Nanobody substitutions against a diguanylate cyclase

The target is a diguanylate cyclase from Pseudomonadota: MLMIDVDHFKTINDEDGHEAGDRALRGLAQTLGQTVRATDLAGRWGGEEFLVICPETGPGGALTLAETLRGRVEGADFGLPRRVTVSIGVASSHAGIALDALLRDADAALYRAKAAGRNRVATTRPSAEPAG

The starting binder is a nanobody, numbered sequentially along its chain: QVQLQQSGGGLVQAGGSLRLSCAASGRTFGRISSGWFRQAPGKEREFVGGILLKIGRTTYADSVRGRFTISRDDAKATVYLQMNSLKPEDTAVYYCATLDLSRGFSFGEEIDIWGQGTQVTVSS

The predicted pose of the binder on its target:
């Protein structure tokens, strides 16, 4: 599971206008659609927050997908006066984990990515997750 | 398939309150989130607020933060938008939407499930 948030979205709206914010969200949605697999589920649940469910992807594959997405957003030209980036929290299911625990883990990982300086991927266990 | 039925809305004076409801029916077991959007005449649709249904986490647009509150009744599969301290600028058609695990989609035009819309009019 990936929980995705547009970095500094309030700043984009406040300084570049709400049309700029909407363009950033549309560009992110297009990038999501071009990056996720046919078996993946992606959707917007908040103003600048997106969720991706990867039922056929293991923990390493989920990290690879998250970093691919982050890199594509960072490198994309959305036609805006500033570069758009995202922070991504990754949580993977393991034996006995309920959906609500998985969501809490992804949300905590997202918070960690933001606290570490944004424009990055984080997991629930940064010391235990080797690059994939 | 999931269907969303909206209720509430109407005309209210500035400073007043309304509560909107969004009831899900059909296959509701895969719903992850519910969101509220609004569209004023001649403007693009904008996000109002959202909730992660399983953990109750909410988020709000800056324009409504502190005035609007999202809640849910899981037994009724219903999400509510409590709108307080309403302003004329809140006048719009309000839509609820949901992300459902039983459907694959990408964001944008492909948001699977939307309510029919509810008019809210705030008079000065």
């Amino acid at each position: 599971m990936l929980m995705i948030d547009v970095d500094h979205f309030k700043t984009i709206n406040d300084e570049d206008g709400h049309e700029a914010g909407d363009r950033a969200l549309r560009g992110l949605a297009q990038t999501l659609g071009q990056t996720v697999r046919a078996t993946d589920l992606a959707g917007r649940w908040g103003g600048e927050e997106f969720l991706v469910i990867c039922p056929e992807t293991g923990p390493g594959g989920a990290l690879t997908l998250a970093e691919t997405l982050r890199g594509r957003v960072e490198g994309a030209d959305f036609g805006l006066p500033r570069r758009v980036t995202v922070s991504i929290g990754v949580a993977s299911s393991h034996a006995g984990i309920a959906l609500d625990a998985l969501l809490r883990d992804a949300d905590a990982a997202l918070y960690r990515a933001k606290a570490a300086g944004r424009n990055r991927v984080a997991t629930t266990r940064p010391s235990a997750e080797p690059a994939g | 398939q999931v269907q969303l039925q909206q209720s509430g809305g109407g005309l209210v004076q500035a400073g007043g309150s309304l509560r909107l409801s969004c009831a899900a029916s059909g296959r509701t077991f895969g719903r992850i989130s519910s969101g509220w959007f609004r569209q004023a005449p001649g403007k693009e649709r904008e996000f109002v607020g959202g909730i992660l249904l399983k953990i109750g986490r909410t988020t709000y647009a800056d324009s409504v933060r502190g005035r609007f509150t999202i809640s849910r009744d899981d037994a009724k599969a219903t999400v509510y938008l409590q709108m307080n301290s309403l302003k004329p600028e809140d006048t719009a058609v309000y839509y609820c939407a949901t992300l459902d695990l039983s459907r694959g989609f990408s964001f944008g035009e492909e948001i699977d499930i939307w309510g029919q819309g509810t008019q809210v009019t705030v008079s000065s």

Nothing here is measured: every structure and every effect on binding is a computed prediction.

Q: What is the effect of the binder substitutions p.Arg57Tyr and p.Leu101Met?

A: Unfavourable: predicted binding suffers. An aromatic ring replaces a positive charge in CDR2, the second of the binder's three recognition loops, and a branched side chain in CDR3 becomes unbranched. Neither version is placed reliably on the target, so contacts cannot explain the decline. The starting sequence remains the working design.

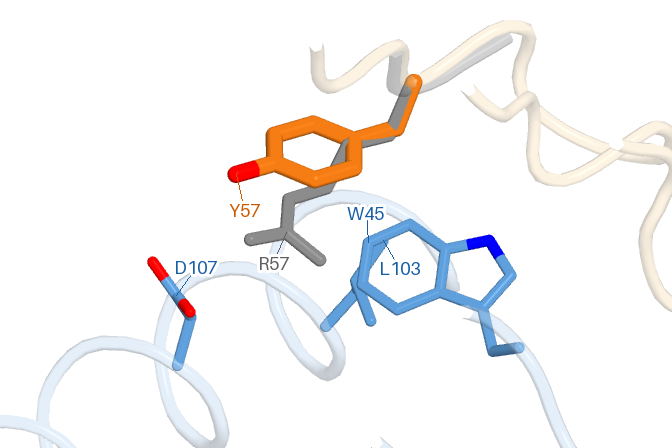
Binder p.Arg57Tyr with target Trp45, Leu103 and Asp107, the old binder overlaid on the new pose; close-ups show old side chains in gray, new ones in orange and target residues in blue. Throughout, dashed lines are the polar contacts of just the one model drawn; the description keeps to bonds found in a majority of the models.

Q: Would a candidate with p.Gly50Leu, p.Ile51Val and p.Gly104Ile bind better or worse than the working design?

A: Worse, by prediction. Glycines in CDR2 and CDR3 give way to bulky hydrophobic residues, which generally restrict a loop, while position 51 shrinks. The binding mode stays uncertain, leaving the cause open, and nothing is kept.

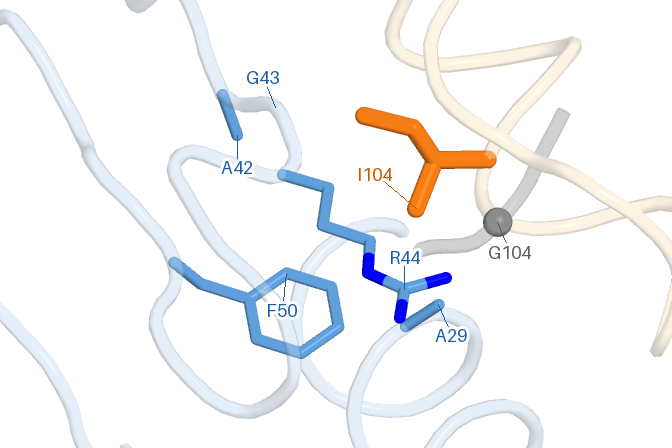
Binder p.Gly104Ile with target Ala29, Ala42, Arg44 and Phe50, the old binder overlaid on the new pose.

Q: Is the pair p.Ile51Val and p.Leu52Ile expected to enhance or reduce affinity?

A: It is expected to reduce it. Both CDR2 substitutions are conservative, one removing a carbon and the other moving a branch closer to the backbone. There are no dependable contacts to account for the loss, and the pair is dropped.

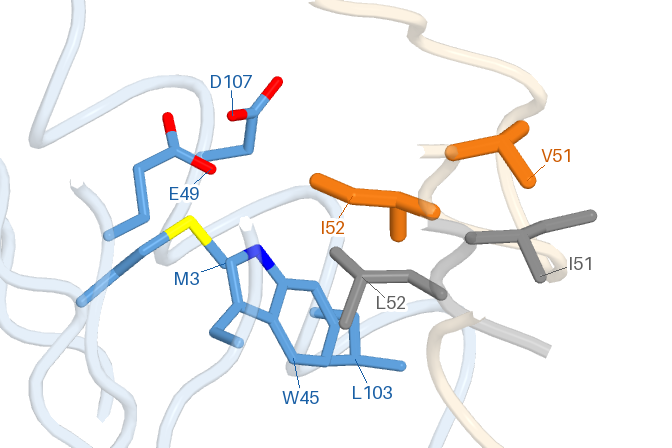
Binder p.Leu52Ile and p.Ile51Val with target Met3, Trp45, Glu49, Leu103 and Asp107.

Q: I need a binder at least as good as the working design. Does p.Leu99Lys with p.Gly104Ser clear that bar?

A: No, it is predicted to fall short. CDR3 trades a hydrophobic side chain for a charged one and gains a hydroxyl. Its position on the target is unresolved before and after, so neither substitution can be blamed.

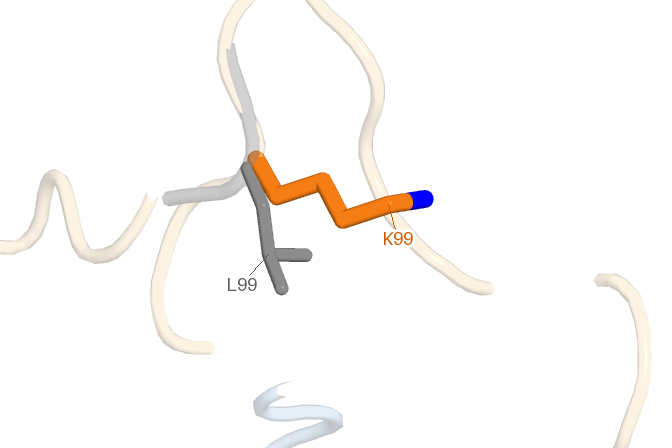
Binder p.Leu99Lys, the old binder overlaid on the new pose, with no target residue near enough to draw.

Q: How do p.Gly50Ser, p.Ile55Asn and p.Arg57Lys affect binding?

A: Unfavourably: modelled binding weakens. CDR2 becomes more polar while keeping its charge, but no trustworthy interface emerges to explain the result. The starting sequence stays in place.

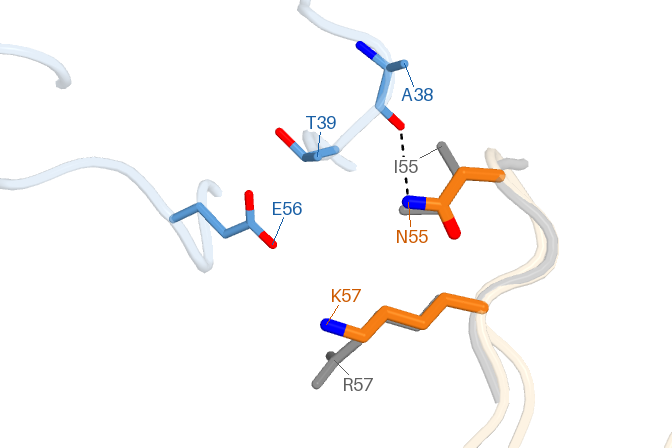
Binder p.Arg57Lys and p.Ile55Asn with target Ala38, Thr39 and Glu56, the old binder overlaid on the new pose.

Q: Would p.Gly104Arg with p.Gly108Phe bind better or worse than the working design?

A: Better, by prediction, and the binder now takes a well-defined position. Binder Arg104 hydrogen-bonds to the backbone of target loop residues Arg37, Ala38 and Asp40 and rests against Ala38. Binder Phe108 lies against target Arg44.

Arginine's hydrogen-bond donors plausibly suit a loop's exposed carbonyls, while a phenyl ring offers packing surface that glycine lacks. The substitutions arrive together, so their shares are unknown. This candidate becomes the working design.

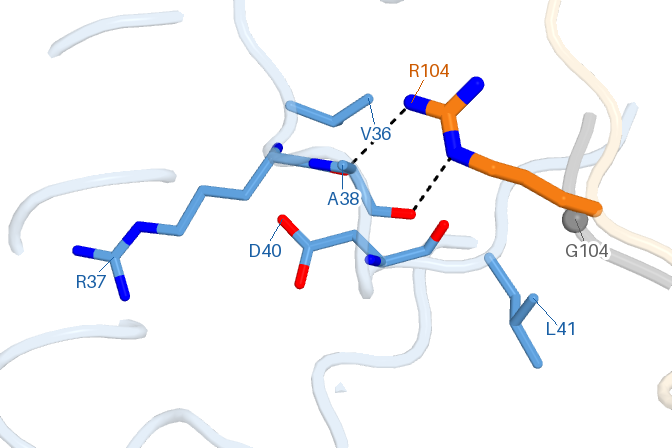
Binder p.Gly104Arg with target Val36, Arg37, Ala38, Asp40 and Leu41.

Q: Are p.Leu99Gly, p.Leu101Gly and p.Phe105Val together expected to raise or lower affinity?

A: They are expected to lower it. In the working design, binder Leu99 touches target Gly43, binder Leu101 meets target Ile53, and binder Phe105 covers target Ala42 and Gly43. With all three shortened, the placement becomes uncertain, perhaps because too little nonpolar surface remains against the target's strands. The candidate is set aside.

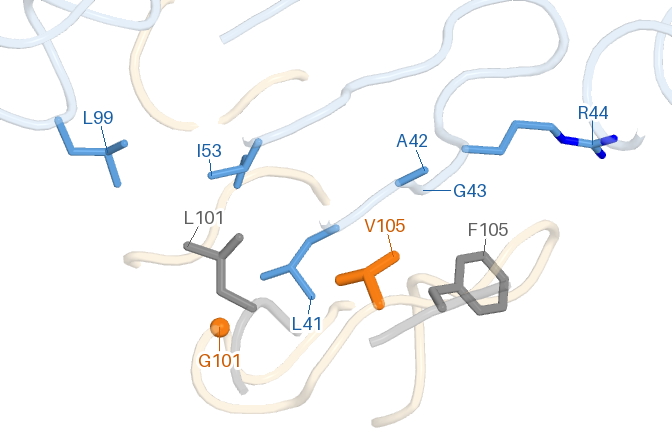
Binder p.Phe105Val and p.Leu101Gly with target Leu41, Ala42, Gly43 and Ile53.

Q: Does a candidate with p.Arg57Thr, p.Leu99Arg and p.Leu101Phe at least match the working design?

A: No, predicted binding falls far short, with no reliable arrangement of the complex. Binder Arg57 lies against target Trp45 and forms salt bridges with target Glu49 and Asp107, which short, neutral threonine cannot do. The other substitutions put charge and bulk where the leucines meet target Gly43 and Ile53. Any of these could contribute.

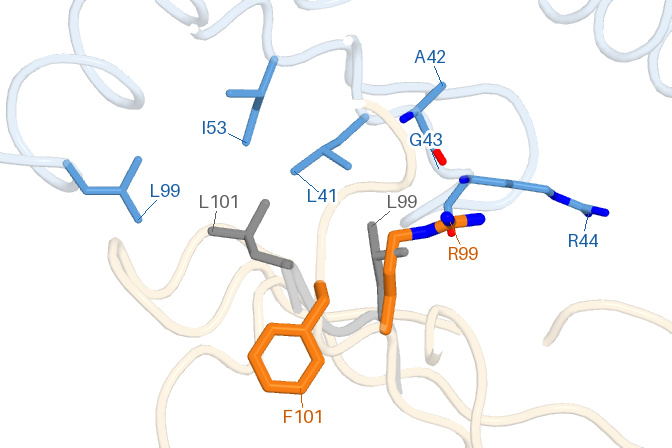
Binder p.Leu101Phe and p.Leu99Arg with target Leu41, Gly43 and Ile53, the candidate overlaid on the earlier pose.

Q: What do p.Ser33Val and p.Arg57Trp do to binding?

A: The effect is very unfavourable: computed binding suffers greatly. Binder Ser33 and Arg57 both touch target Trp45, whereas the candidate has no settled interface. Tryptophan is large but uncharged, so losing the salt bridges is again a plausible cause, although valine might also crowd the target's ring. Neither is retained.

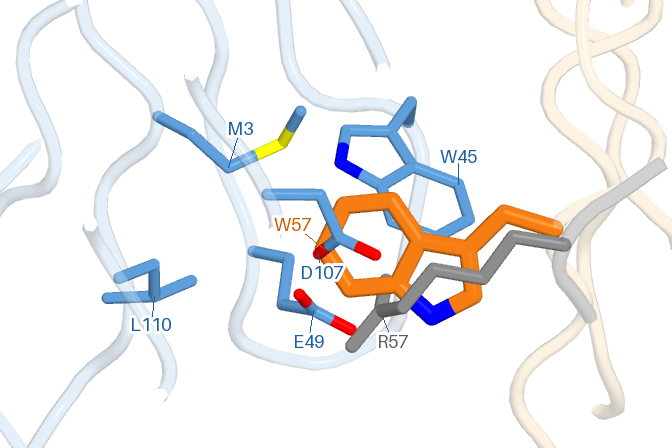
Binder p.Arg57Trp with target Trp45, Glu49 and Asp107, the candidate overlaid on the earlier pose.

Q: Would p.Leu52Thr, p.Phe108Leu and p.Glu109Leu make a better or worse binder than the working design?

A: A far worse one, by prediction, and its position is in doubt. The substitutions shrink binder Leu52 beside target Trp45, remove the ring lying against target Arg44, and eliminate the charge that pairs binder Glu109 with target Arg26. Their individual costs cannot be separated, and all are discarded.

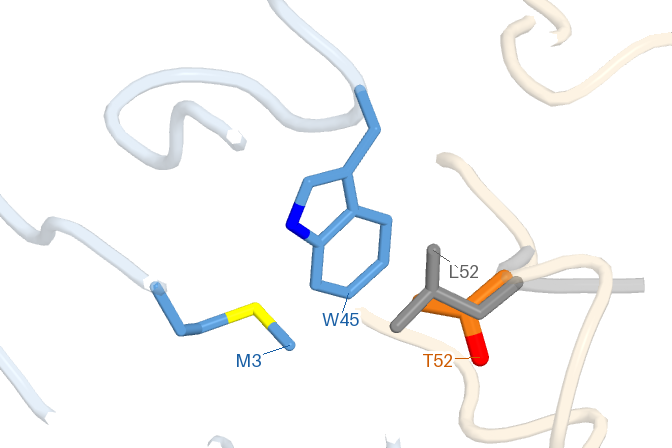
Binder p.Leu52Thr with target Met3 and Trp45, the candidate overlaid on the earlier pose.

Q: Is p.Ser106Ala with p.Asp112Tyr expected to enhance or reduce affinity?

A: It is expected to reduce it. Neither original binder residue has a persistent contact with the target, yet the candidate loses its defined placement. The contacts do not explain this, and the working design stands.

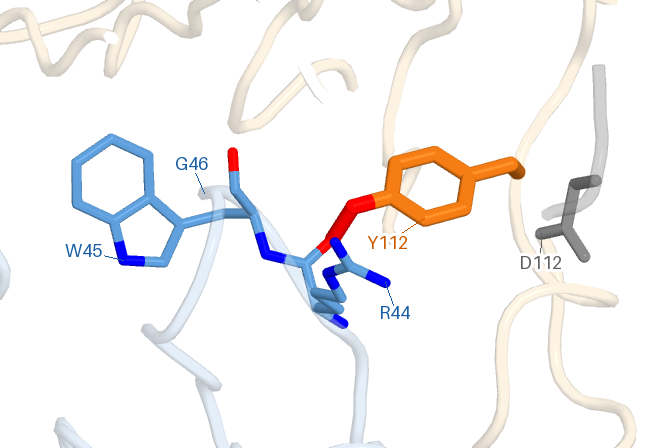
Binder p.Asp112Tyr with target Arg44, Trp45 and Gly46.

Q: With the working design as the bar, do p.Gly56Asp, p.Phe105Leu and p.Asp112Leu clear it?

A: No, modelled binding falls far below it, and the interface becomes indeterminate. Of the original binder residues, only Phe105 consistently touches the target, at Ala42 and Gly43. Altered packing there might matter, but so might placing a less flexible, negative residue next to binder Arg57.

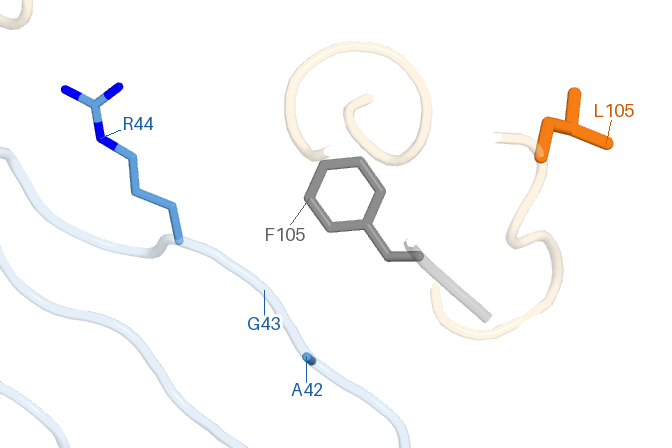
Binder p.Phe105Leu with target Ala42, Gly43 and Arg44, the candidate overlaid on the earlier pose.

Q: How would you characterise the effect of p.Lys54Arg, p.Phe105Arg and p.Ser106Ala?

A: Favourable: predicted binding improves. Binder Arg54 keeps the lysine's contacts with target helix residues Leu99, Asp100 and Leu103 and adds a salt bridge to Asp100. Binder Arg105 leaves the phenylalanine's site to lie against target Gly33 and Ala38, hydrogen-bonding to the Gly33 backbone. Binder Ala106, unlike the serine, bonds backbone to backbone with target Ala42.

Elsewhere, binder Leu99 gains contact with target Leu51, binder Leu101 leaves target Ile53, and binder Arg104 loses its bonds to target Arg37 and Ala38. This suggests that CDR3 resettles along the target strand. All three substitutions enter the working design.

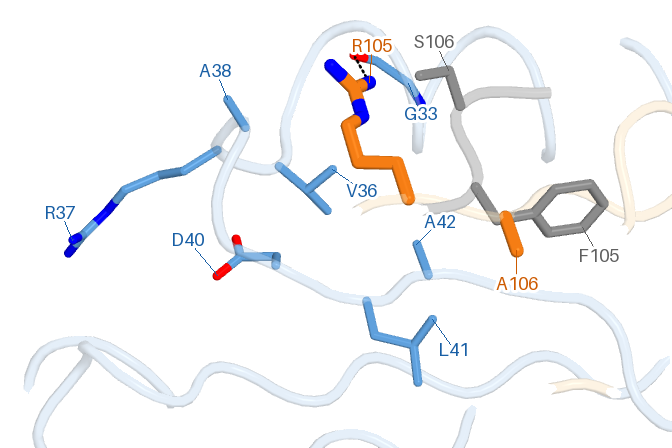
Binder p.Phe105Arg and p.Ser106Ala with target Gly33, Ala38, Asp40 and Ala42.

Q: Would a candidate with p.Ser33Asn, p.Gly50Ser and p.Ile55Phe bind better or worse than the working design?

A: Far worse, according to the prediction. Binder Ser33 and Gly50 only graze target Trp45, while binder Ile55 sits against target Leu103 and Arg104. All three grow, and the complex no longer has a dependable geometry, possibly through crowding. The candidate is dropped.

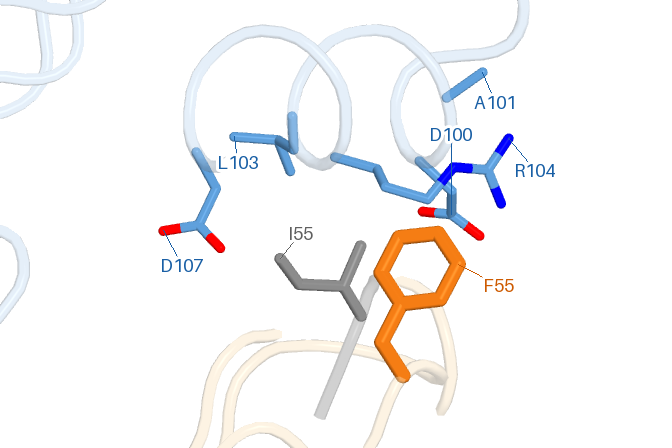
Binder p.Ile55Phe with target Asp100, Leu103, Arg104 and Asp107.

Q: Are p.Gly30Ser, p.Ile111Gly and p.Asp112Tyr expected to enhance or reduce affinity?

A: They are expected to enhance it greatly. Binder Tyr112 hydrogen-bonds to the backbone of target Arg44, where the shorter aspartate makes no lasting contact. Binder positions 30 and 111 have no stable target partner before or after. Binder Arg104 gains a bond to the backbone of target Thr39 and a main-chain pairing with target Ala42, while binder Arg105 moves from target Gly33 to the backbone of target Arg37.

Ala106 and Tyr112, unfavourable as a pair earlier, now coexist in the binder, so context matters. Gly111 may give the loop freedom to position the tyrosine, though no candidate isolates this. The working design takes all three substitutions.

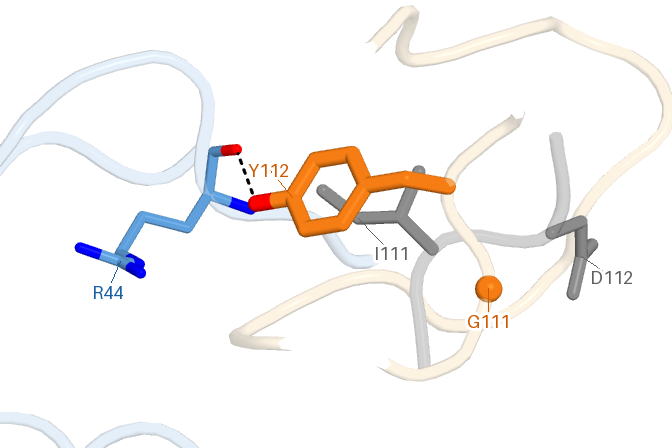
Binder p.Asp112Tyr and p.Ile111Gly with target Arg44.

Q: I need to match or beat the working design. Do p.Arg54Lys, p.Arg105Gly and p.Ala106Ser manage that?

A: No, predicted binding falls far short, although the binder keeps a defined position. Binder Lys54 still touches the target helix but lacks the salt bridge to target Asp100. Binder Gly105 bonds to target Asp40 through its main chain but loses target Arg37. Binder Ser106 merely brushes target Ala42, without the alanine's backbone bonds to target Ala42 and Arg44.

Binder Arg104 also loses its bonds to target Thr39 and Ala42, and binder Ile32 leaves target Leu41. New contacts, binder Leu99 with target Leu41 and binder Phe107 with target Val36, apparently do not make up for the weakened polar network.

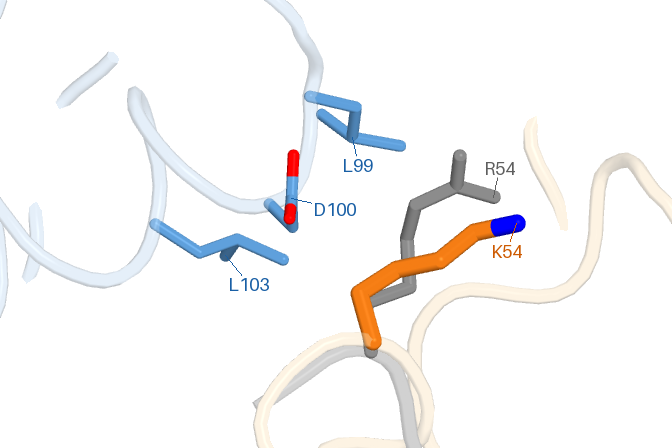
Binder p.Arg54Lys with target Leu99, Asp100 and Leu103.

Q: What is the effect of p.Ile55Phe, p.Leu99Tyr and p.Arg103Tyr?

A: Very unfavourable: computed binding drops sharply. Binder Ile55 fits against target Leu103, Arg104 and Asp107, binder Leu99 meets target Gly43 and Leu51, and binder Arg103 skims target Leu41. With aromatic rings at all three positions, the placement is unreliable. The aliphatic sites may lack room for rings, and the working design is unchanged.

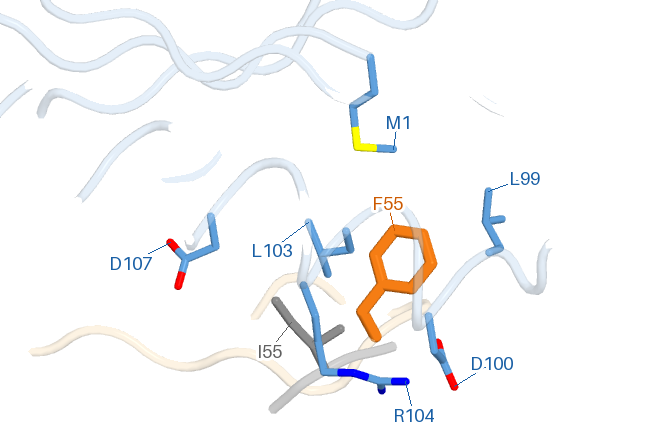
Binder p.Ile55Phe with target Leu99, Asp100, Leu103, Arg104 and Asp107.

The best design overall carries p.Gly30Ser, p.Lys54Arg, p.Gly104Arg, p.Phe105Arg, p.Ser106Ala, p.Gly108Phe, p.Ile111Gly and p.Asp112Tyr. It has a confidently modelled interface and is predicted to bind far better than the start: QVQLQQSGGGLVQAGGSLRLSCAASGRTFSRISSGWFRQAPGKEREFVGGILLRIGRTTYADSVRGRFTISRDDAKATVYLQMNSLKPEDTAVYYCATLDLSRRRAFFEEGYIWGQGTQVTVSS

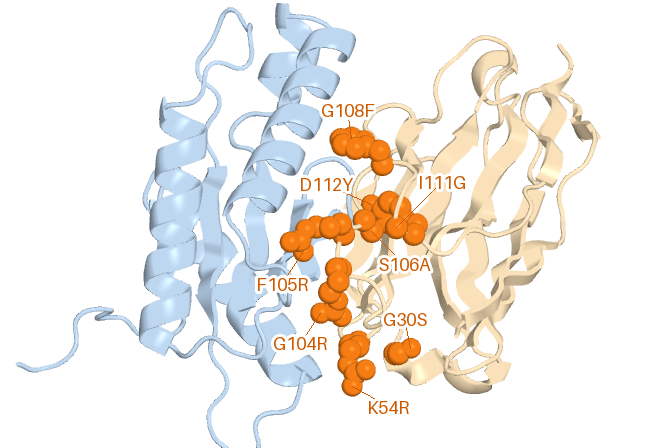
The whole final complex, with the target in pale blue, the binder in pale orange and side chains that differ from the start as orange spheres.

The predictions favour a CDR3 that hydrogen-bonds to the target's backbone between Arg37 and Arg44. Arginines at binder positions 104 and 105 reach the target loop, a small alanine at 106 pairs with the strand, and tyrosine at 112 bonds to target Arg44. Nonpolar side chains surround this network. Binder Phe107 and Phe108 cover the target helix around Ala29 and the adjacent strand, while binder Ile32 meets target Leu41 and Ile53, and binder Leu99 meets target Gly43 and Leu51.

In CDR2, they favour arginines at 54 and 57, the first facing target Asp100 and the second target Glu49 and Asp107. Aliphatic side chains suit position 52 beside target Trp45 and position 55 beside target Leu103. From the framework, binder Phe47 touches target Gly46 and Gly47, and binder Asp62 pairs with target Lys10, though close to the like charge of target Asp14.

The predictions disfavour candidates that replace binder Leu52, Ile55, Arg57, Leu99 or Leu101, enlarge binder Ser33 or Gly50, or give up CDR3's backbone bonds. Every candidate combines substitutions, so these preferences are inferences, and a substitution that fares poorly in one background can belong to a better design in another.